# Side-chain requirements of a minibinder against an Actinoplanes DUF6086 protein

The site on this DUF6086 family protein from Actinoplanes mixes two kinds of chemistry. Its strands present nonpolar side chains, while the adjoining loops carry charged groups and exposed backbone. A binder has to cover the nonpolar surface without taking water from polar groups that it cannot pair.

Target sequence: MTYVFFVDDAEGRTVWSPVSTAGALFTGMVKVVADVDDVPTGLTARADDLHAIDPERFEAFVRRGLSAYASTNHGKIRLALEGVLPTATVLLERCGRPLSPQHDEERTIMQRGQTLGMVW

Starting 84-residue minibinder: SLPELIPAVLKVYNSALAELKAIKEADFSSPEEKEKAREEAMERIRNREALGIRIGEKQAKSEEEKEEIRQNMLRIFGERLAAV

In silico complex, binder last:
Amino acid sequence: MTYVFFVDDAEGRTVWSPVSTAGALFTGMVKVVADVDDVPTGLTARADDLHAIDPERFEAFVRRGLSAYASTNHGKIRLALEGVLPTATVLLERCGRPLSPQHDEERTIMQRGQTLGMVW
Amino acid sequence: SLPELIPAVLKVYNSALAELKAIKEADFSSPEEKEKAREEAMERIRNREALGIRIGEKQAKSEEEKEEIRQNMLRIFGERLAAV
């Protein structure tokens, strides 16, 4: 059983097809992170296992997350972002919006995403 | 609801079909590389079929409706795949 994450545009290209537990964990962690600042994520559940990515809103969410990760001293916030940002930066890159890291911390967490073997 | 979900399901399915079409039309350095790419594309197509059927079956209100939805979706997916 898999989740599907696709780009919310005319083409509808799939960018990630994880096993359901990984997909549910990711969407759940994104919600936790977003609720701290009450911000849009750019992710919309069309069904439990079918998730649309708005690339512009998702880019804004990921950029905000990276900046917070590099600047926060709050350990629980950093830990939560470590559960989100590696995957999220890969998804955004697959949406055609690769980011350049502004700090070493951002580079490290983005590079971690590249090692996850995320299935298309 | 199913009417709102079908366009999204078909969009992701059609995107996977376009990948298969592109592989059929592309030049590969060997027949083995082309066959590997084709098999990977077919795996994604099968996964999108399973997704669509799973979503459609969740909307059903009876076992009879569930089977009707399954058969309709298999027919639609099969027709589109055969056209590639």

All structures and binding outcomes here come from computation rather than experiment. Each design is compared with the parent sequence, meaning the best design up to that point. Substitutions always refer to the binder, which meets the target through helices 1 and 2.

## 1. L51Q and R54Q

Two helix 2 residues become glutamine. L51 lies against target V4 and D49, while R54 touches target M1, hydrogen-bonds to the T2 backbone and forms a salt bridge with D49. The design underperforms by a wide margin in silico and is dropped. No reliable binding mode emerges, plausibly because nonpolar packing and a charge pair are removed together.

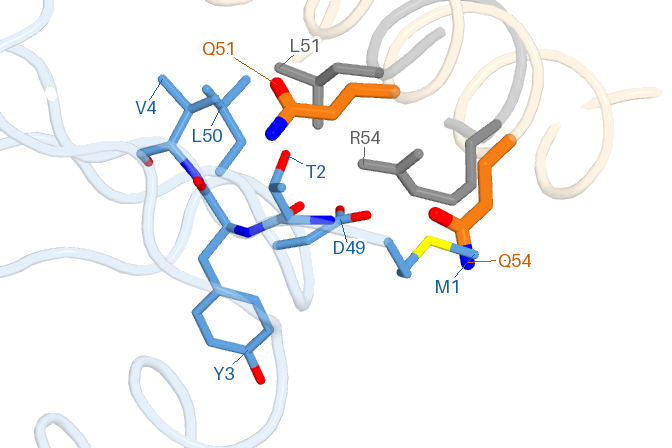
L51Q and R54Q overlaid on the parent pose, with old side chains gray, new ones orange and target residues, including M1, T2, V4 and D49, blue. Each close-up shows one of several predicted models, with close polar atoms joined by dashes; a bond that most other predictions lack is treated as absent in the text.

## 2. S15A

S15 in helix 1, which only grazes target loop residues E11, G12 and R13, becomes alanine. The modelled interaction gets weaker, and the parent sequence stands. The binder can no longer be placed with confidence, a result that serine's marginal contacts do not explain.

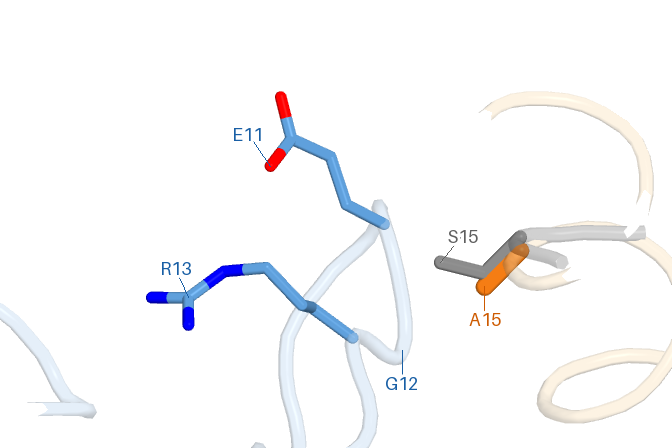
S15A beside target E11, G12 and R13.

## 3. R38I and L51F

In helix 2, R38I replaces a residue with no persistent target contact, and L51F enlarges the one covering target V4 and D49. Predicted binding is essentially unchanged, so neither is retained.

F51 additionally reaches target T2, Y3 and L50. Other contacts shift: binder R48, for example, gains a hydrogen bond to the target W120 backbone but loses target V4 and S17. Such exchanges may cancel, or R38I may offset a contribution from the ring.

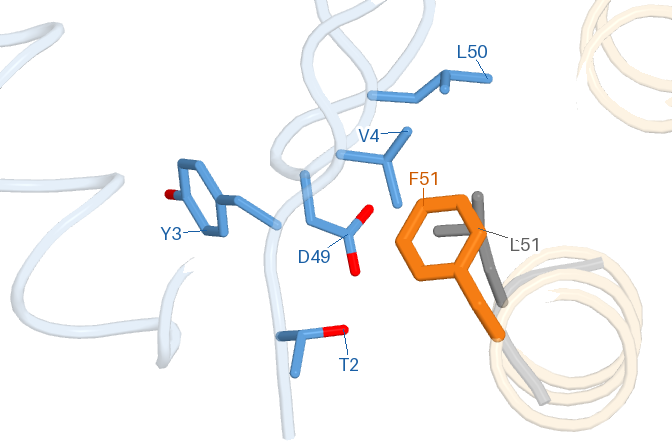
L51F with target T2, Y3, V4, D49 and L50.

## 4. R48F and I55V

R48F replaces a helix 2 arginine that contacts target V4 and T14 and hydrogen-bonds to T14 and S17. I55V shortens a side chain resting on target A47 and L50. The pair is expected to reduce affinity sharply and is discarded. The binding mode is unresolved. Phenylalanine cannot reproduce arginine's hydrogen bonds, although the smaller valine may share responsibility.

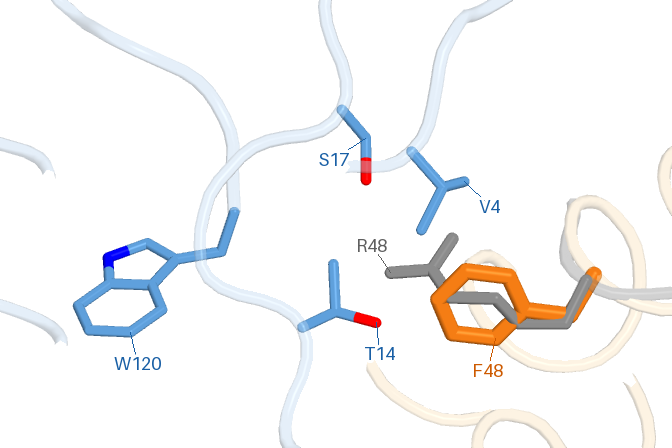
R48F overlaid on the parent pose near target V4, T14, S17 and W120.

## 5. R54H

Histidine replaces binder R54, the partner of target M1, T2 and D49. This single substitution makes the modelled interaction much weaker, and arginine stays. No dependable pose is found. Histidine is shorter and mostly neutral, so it probably cannot bridge the target's T2 backbone and D49 carboxylate.

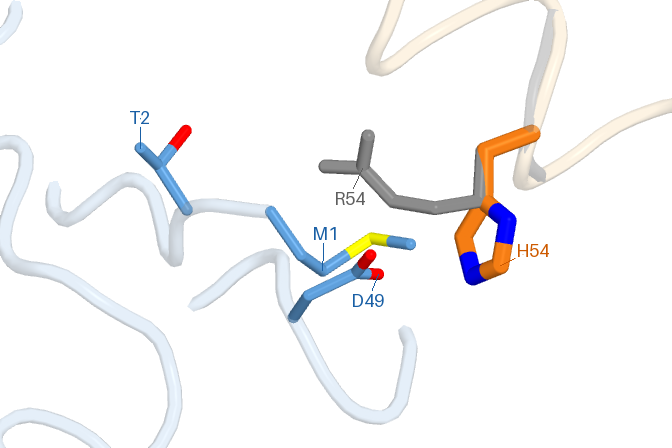
R54H overlaid on the parent pose near target M1, T2 and D49.

## 6. I55V

On its own, I55V removes one carbon from the helix 2 residue that meets target A47 and L50. The design underperforms in silico and is not kept. Valine only brushes A47 and no longer reaches L50, suggesting that this contact needs the length of isoleucine.

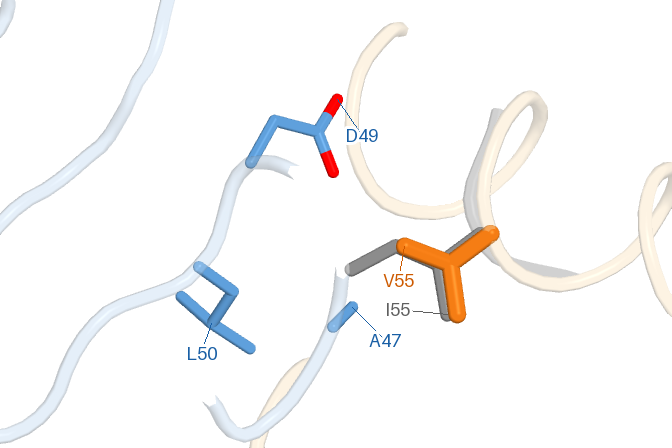
I55V with target A47, D49 and L50.

## 7. L51F and G56L

L51F again replaces the leucine over target V4 and D49, now alongside G56L at a helix 2 position without lasting target contact. The combination is expected to enhance affinity and becomes the parent sequence.

F51 adds target L50, and binder S15 engages target R13 and the T14 backbone, although some contacts lapse, including the hydrogen bond from binder R54 to target T2. The ring probably covers the nonpolar strand surface more fully, while replacing glycine may steady the helix. This design does not separate the two effects.

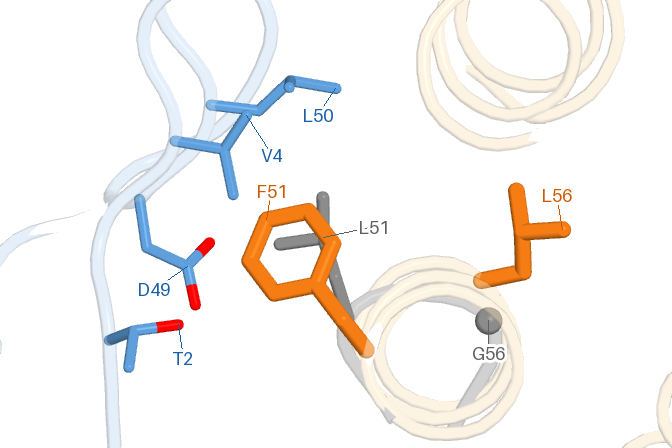
L51F and G56L with target T2, V4, D49 and L50.

## 8. K11L

Leucine replaces K11, a helix 1 residue that hydrogen-bonds to the target D9 backbone and lies against G12. The substitution is expected to hurt considerably, so lysine remains.

L11 touches target E11 and G12 but makes no hydrogen bond to D9. Binder S15 also loses its hold on target R13 and T14, and binder R48 its bond to target S17. Lysine appears to anchor this acidic loop in a way that nonpolar contact cannot.

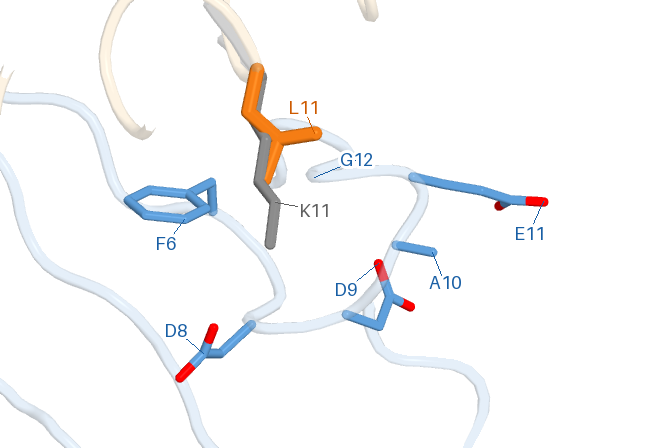
K11L beside target F6 and the loop from D8 to G12.

## 9. L5G and V9I

In helix 1, L5G removes the side chain resting on target R46, and V9I enlarges one that skims target L50. The modelled interaction becomes far weaker, and both are rejected. The binder's placement is uncertain. Glycine could cost both packing and helix stability, but an effect of V9I cannot be excluded.

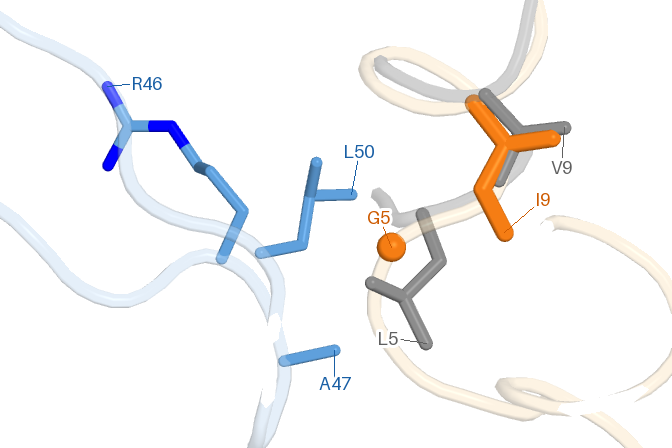
L5G and V9I with target R46, A47 and L50.

## 10. A8I and K36R

A8I enlarges a helix 1 residue in contact with target F6, while K36R alters a helix 2 position with no stable target partner. This design strongly outperforms the parent sequence in silico and replaces it.

I8 spans target F6 and R46, and R36 still makes no steady contact. Nearby, binder R48 gains a hydrogen bond to target T14 as binder S15 loses its own. Better nonpolar filling between the F6 ring and the R46 side chain is the likelier explanation, though A8I is not tested alone.

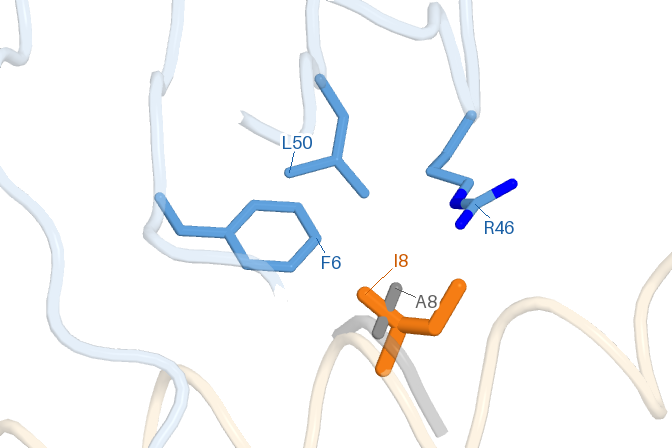
A8I with target F6, R46 and L50.

## 11. S15L and F51W

S15L adds bulk where serine lightly touches the target loop from E11 to T14. F51W enlarges the ring lying on target Y3, V4, D49 and L50. Together they are expected to reduce affinity greatly, and neither is adopted. With no credible pose, the cause is unclear, but either larger side chain could crowd its site.

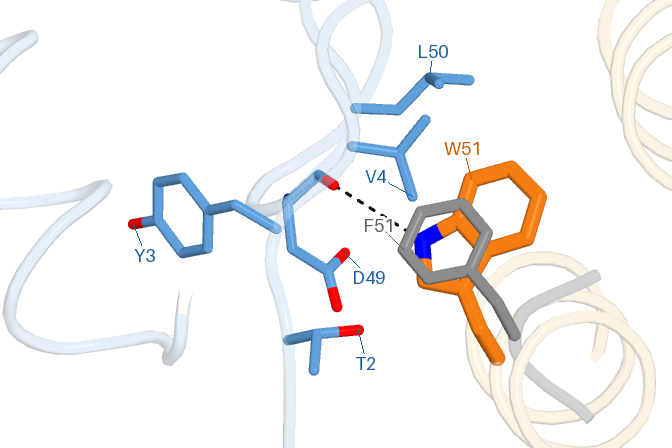
F51W with target T2, Y3, V4, D49 and L50.

## 12. L5V and V12S

Along helix 1, L5V shortens the residue against target R46, and V12S puts a hydroxyl group where valine meets target F6. The design underperforms severely in silico, leaving the parent sequence in place. It has no well-defined binding mode. Both substitutions shrink the helix's nonpolar face, which probably loosens its fit to the strands.

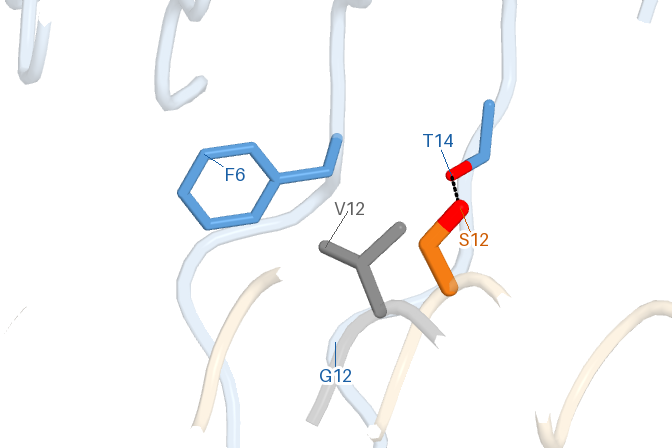
V12S with target F6, G12 and T14.

## 13. I8E and S15L

I8E introduces a carboxylate where isoleucine contacts target F6 and R46, and S15L replaces the serine bordering target E11 to T14. A much weaker modelled interaction results, and the design is set aside. No trustworthy pose supports a salt bridge to R46. Burying charge against F6 is probably costly, and leucine at position 15 may add to the penalty.

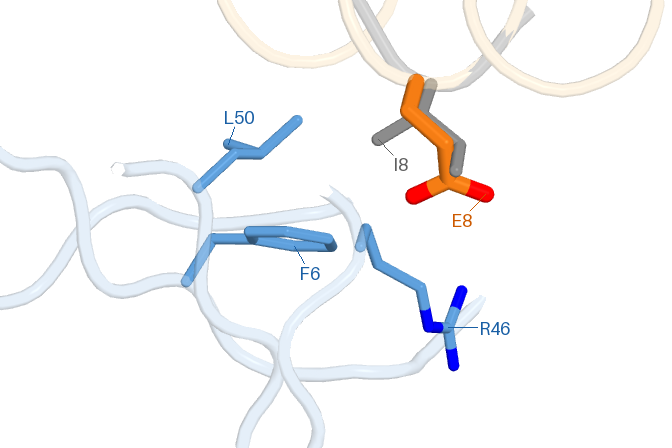
I8E with target F6, R46 and L50.

## 14. K11P and S15I

K11P replaces the lysine that bonds to the target D9 backbone and touches E11 and G12. S15I places a branched side chain at the edge of the same loop. The pair is expected to hurt badly and is not carried forward. The complex is not reliably modelled. Proline removes the side-chain hydrogen bond donor and may distort helix 1, while the share due to isoleucine is unknown.

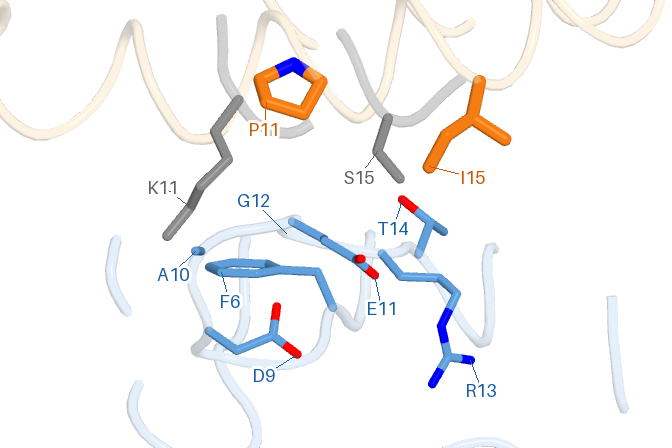
K11P and S15I beside target F6 and the loop from D9 to T14.

## 15. S15E and I55F

S15E adds negative charge where serine skirts target E11 to T14, and I55F puts a ring where isoleucine meets target A47. In silico the design underperforms heavily, so the parent sequence persists. Its new contacts cannot be assigned. Repulsion from target E11 and crowding near A47 are both plausible.

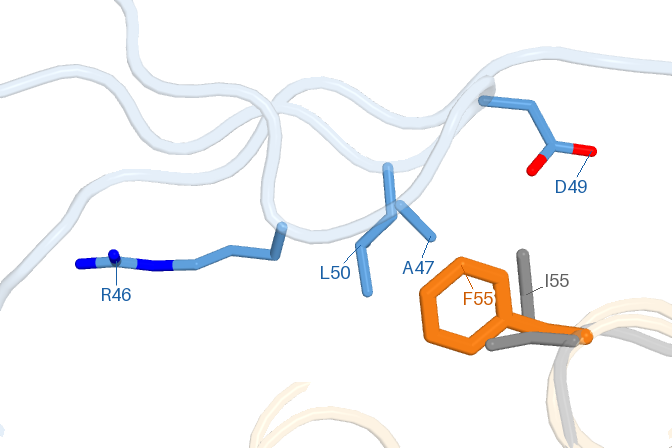
I55F overlaid on the parent pose near target R46, A47, D49 and L50.

## 16. S15A

S15A returns in a parent sequence that now carries I8, R36, F51 and L56, with serine making only glancing contact with target E11 to T14. The modelled interaction gets stronger, and alanine is carried forward.

A15 settles against target R13. Alanine favors helices and has no hydroxyl to desolvate, but that is equally true in design 2, where it underperforms. The benefit therefore seems to depend on the intervening substitutions, which may seat helix 1 differently or more securely.

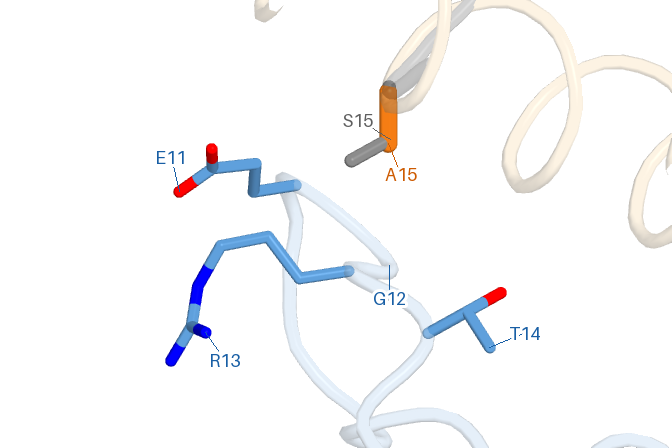
S15A beside target E11, G12, R13 and T14.

## 17. F51L

F51L restores the starting leucine where phenylalanine covers target Y3, V4, D49 and L50. The reversal is expected to reduce affinity, and phenylalanine is retained.

L51 keeps only V4 and D49. Despite some packing gains elsewhere, binder A15 loses target R13 and binder K58 loses its salt bridge to target D49. This isolated substitution supports a contribution from the ring in this background, probably through broader coverage.

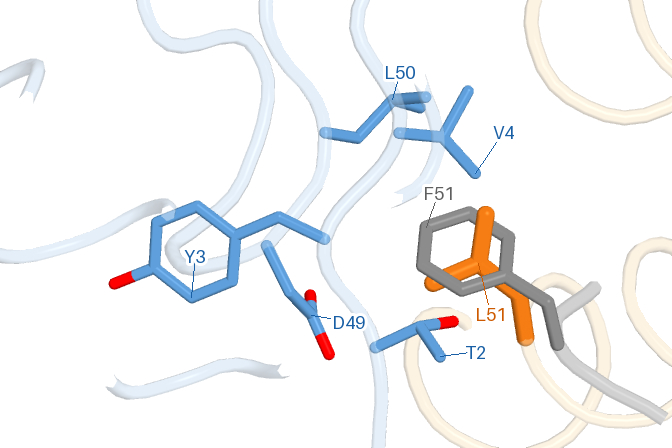
F51L with target T2, Y3, V4, D49 and L50.

## 18. I8D and K11Y

I8D places a short acid at the contact with target F6 and R46, while K11Y replaces the lysine engaging target D9, E11 and G12. The modelled interaction weakens greatly, and both are discarded. No convincing pose remains. Helix 1 probably loses nonpolar packing and its charged loop anchor at once.

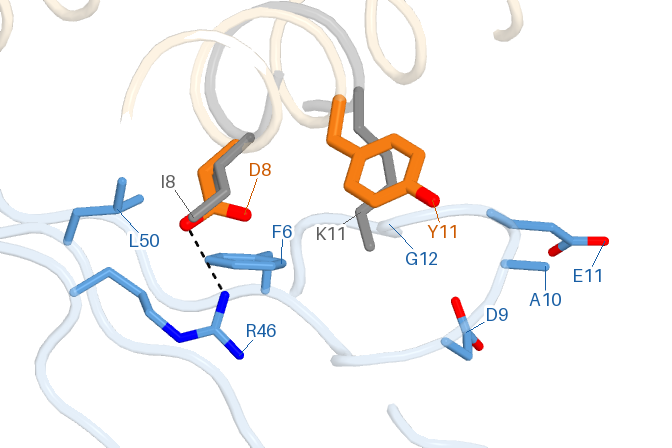
I8D and K11Y with target F6, D9, E11, G12, R46 and L50.

## The resulting binder

Design 16 is the best overall, carrying A8I, S15A, K36R, L51F and G56L. It far outperforms the starting sequence in silico, and its interface is predicted with confidence.

Final sequence: SLPELIPIVLKVYNAALAELKAIKEADFSSPEEKERAREEAMERIRNREAFGIRILEKQAKSEEEKEEIRQNMLRIFGERLAAV

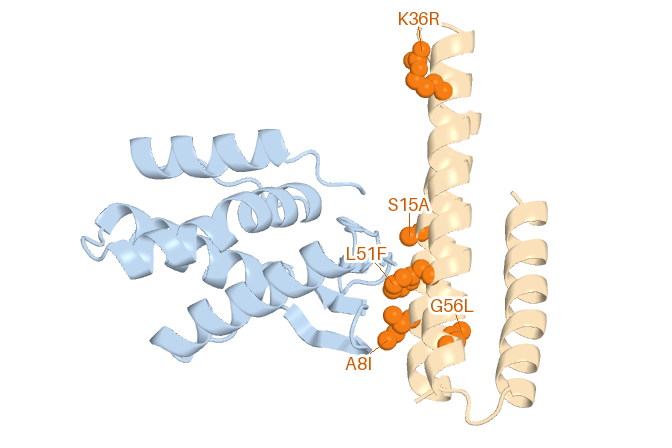
The final complex, with the target pale blue, the binder pale orange and side chains that differ from the start as orange spheres.

## What this target wants from a binder

On helix 1, the predictions favor a nonpolar face of L5, I8 and V12 over target F6 and R46, with K11 donating a hydrogen bond to the target D9 backbone. Position 15 is best kept small, and alanine is preferred to serine only in the later background.

On helix 2, they favor F51 across target Y3, V4, D49 and L50, and I55 against target A47. Long basic side chains surround this patch. Binder R54 and K58 pair with target D49, binder R48 hydrogen-bonds to target T14 and the W120 backbone, and binder R44 rests on W120.

Single substitutions argue against leucine at position 11, histidine at 54 and smaller side chains at 51 or 55. With less certainty, because the evidence comes from pairs, the predictions also disfavor acids at 8, smaller residues at 5 or 12, proline or tyrosine at 11, bulk at 15, tryptophan at 51 and phenylalanine at 48 or 55.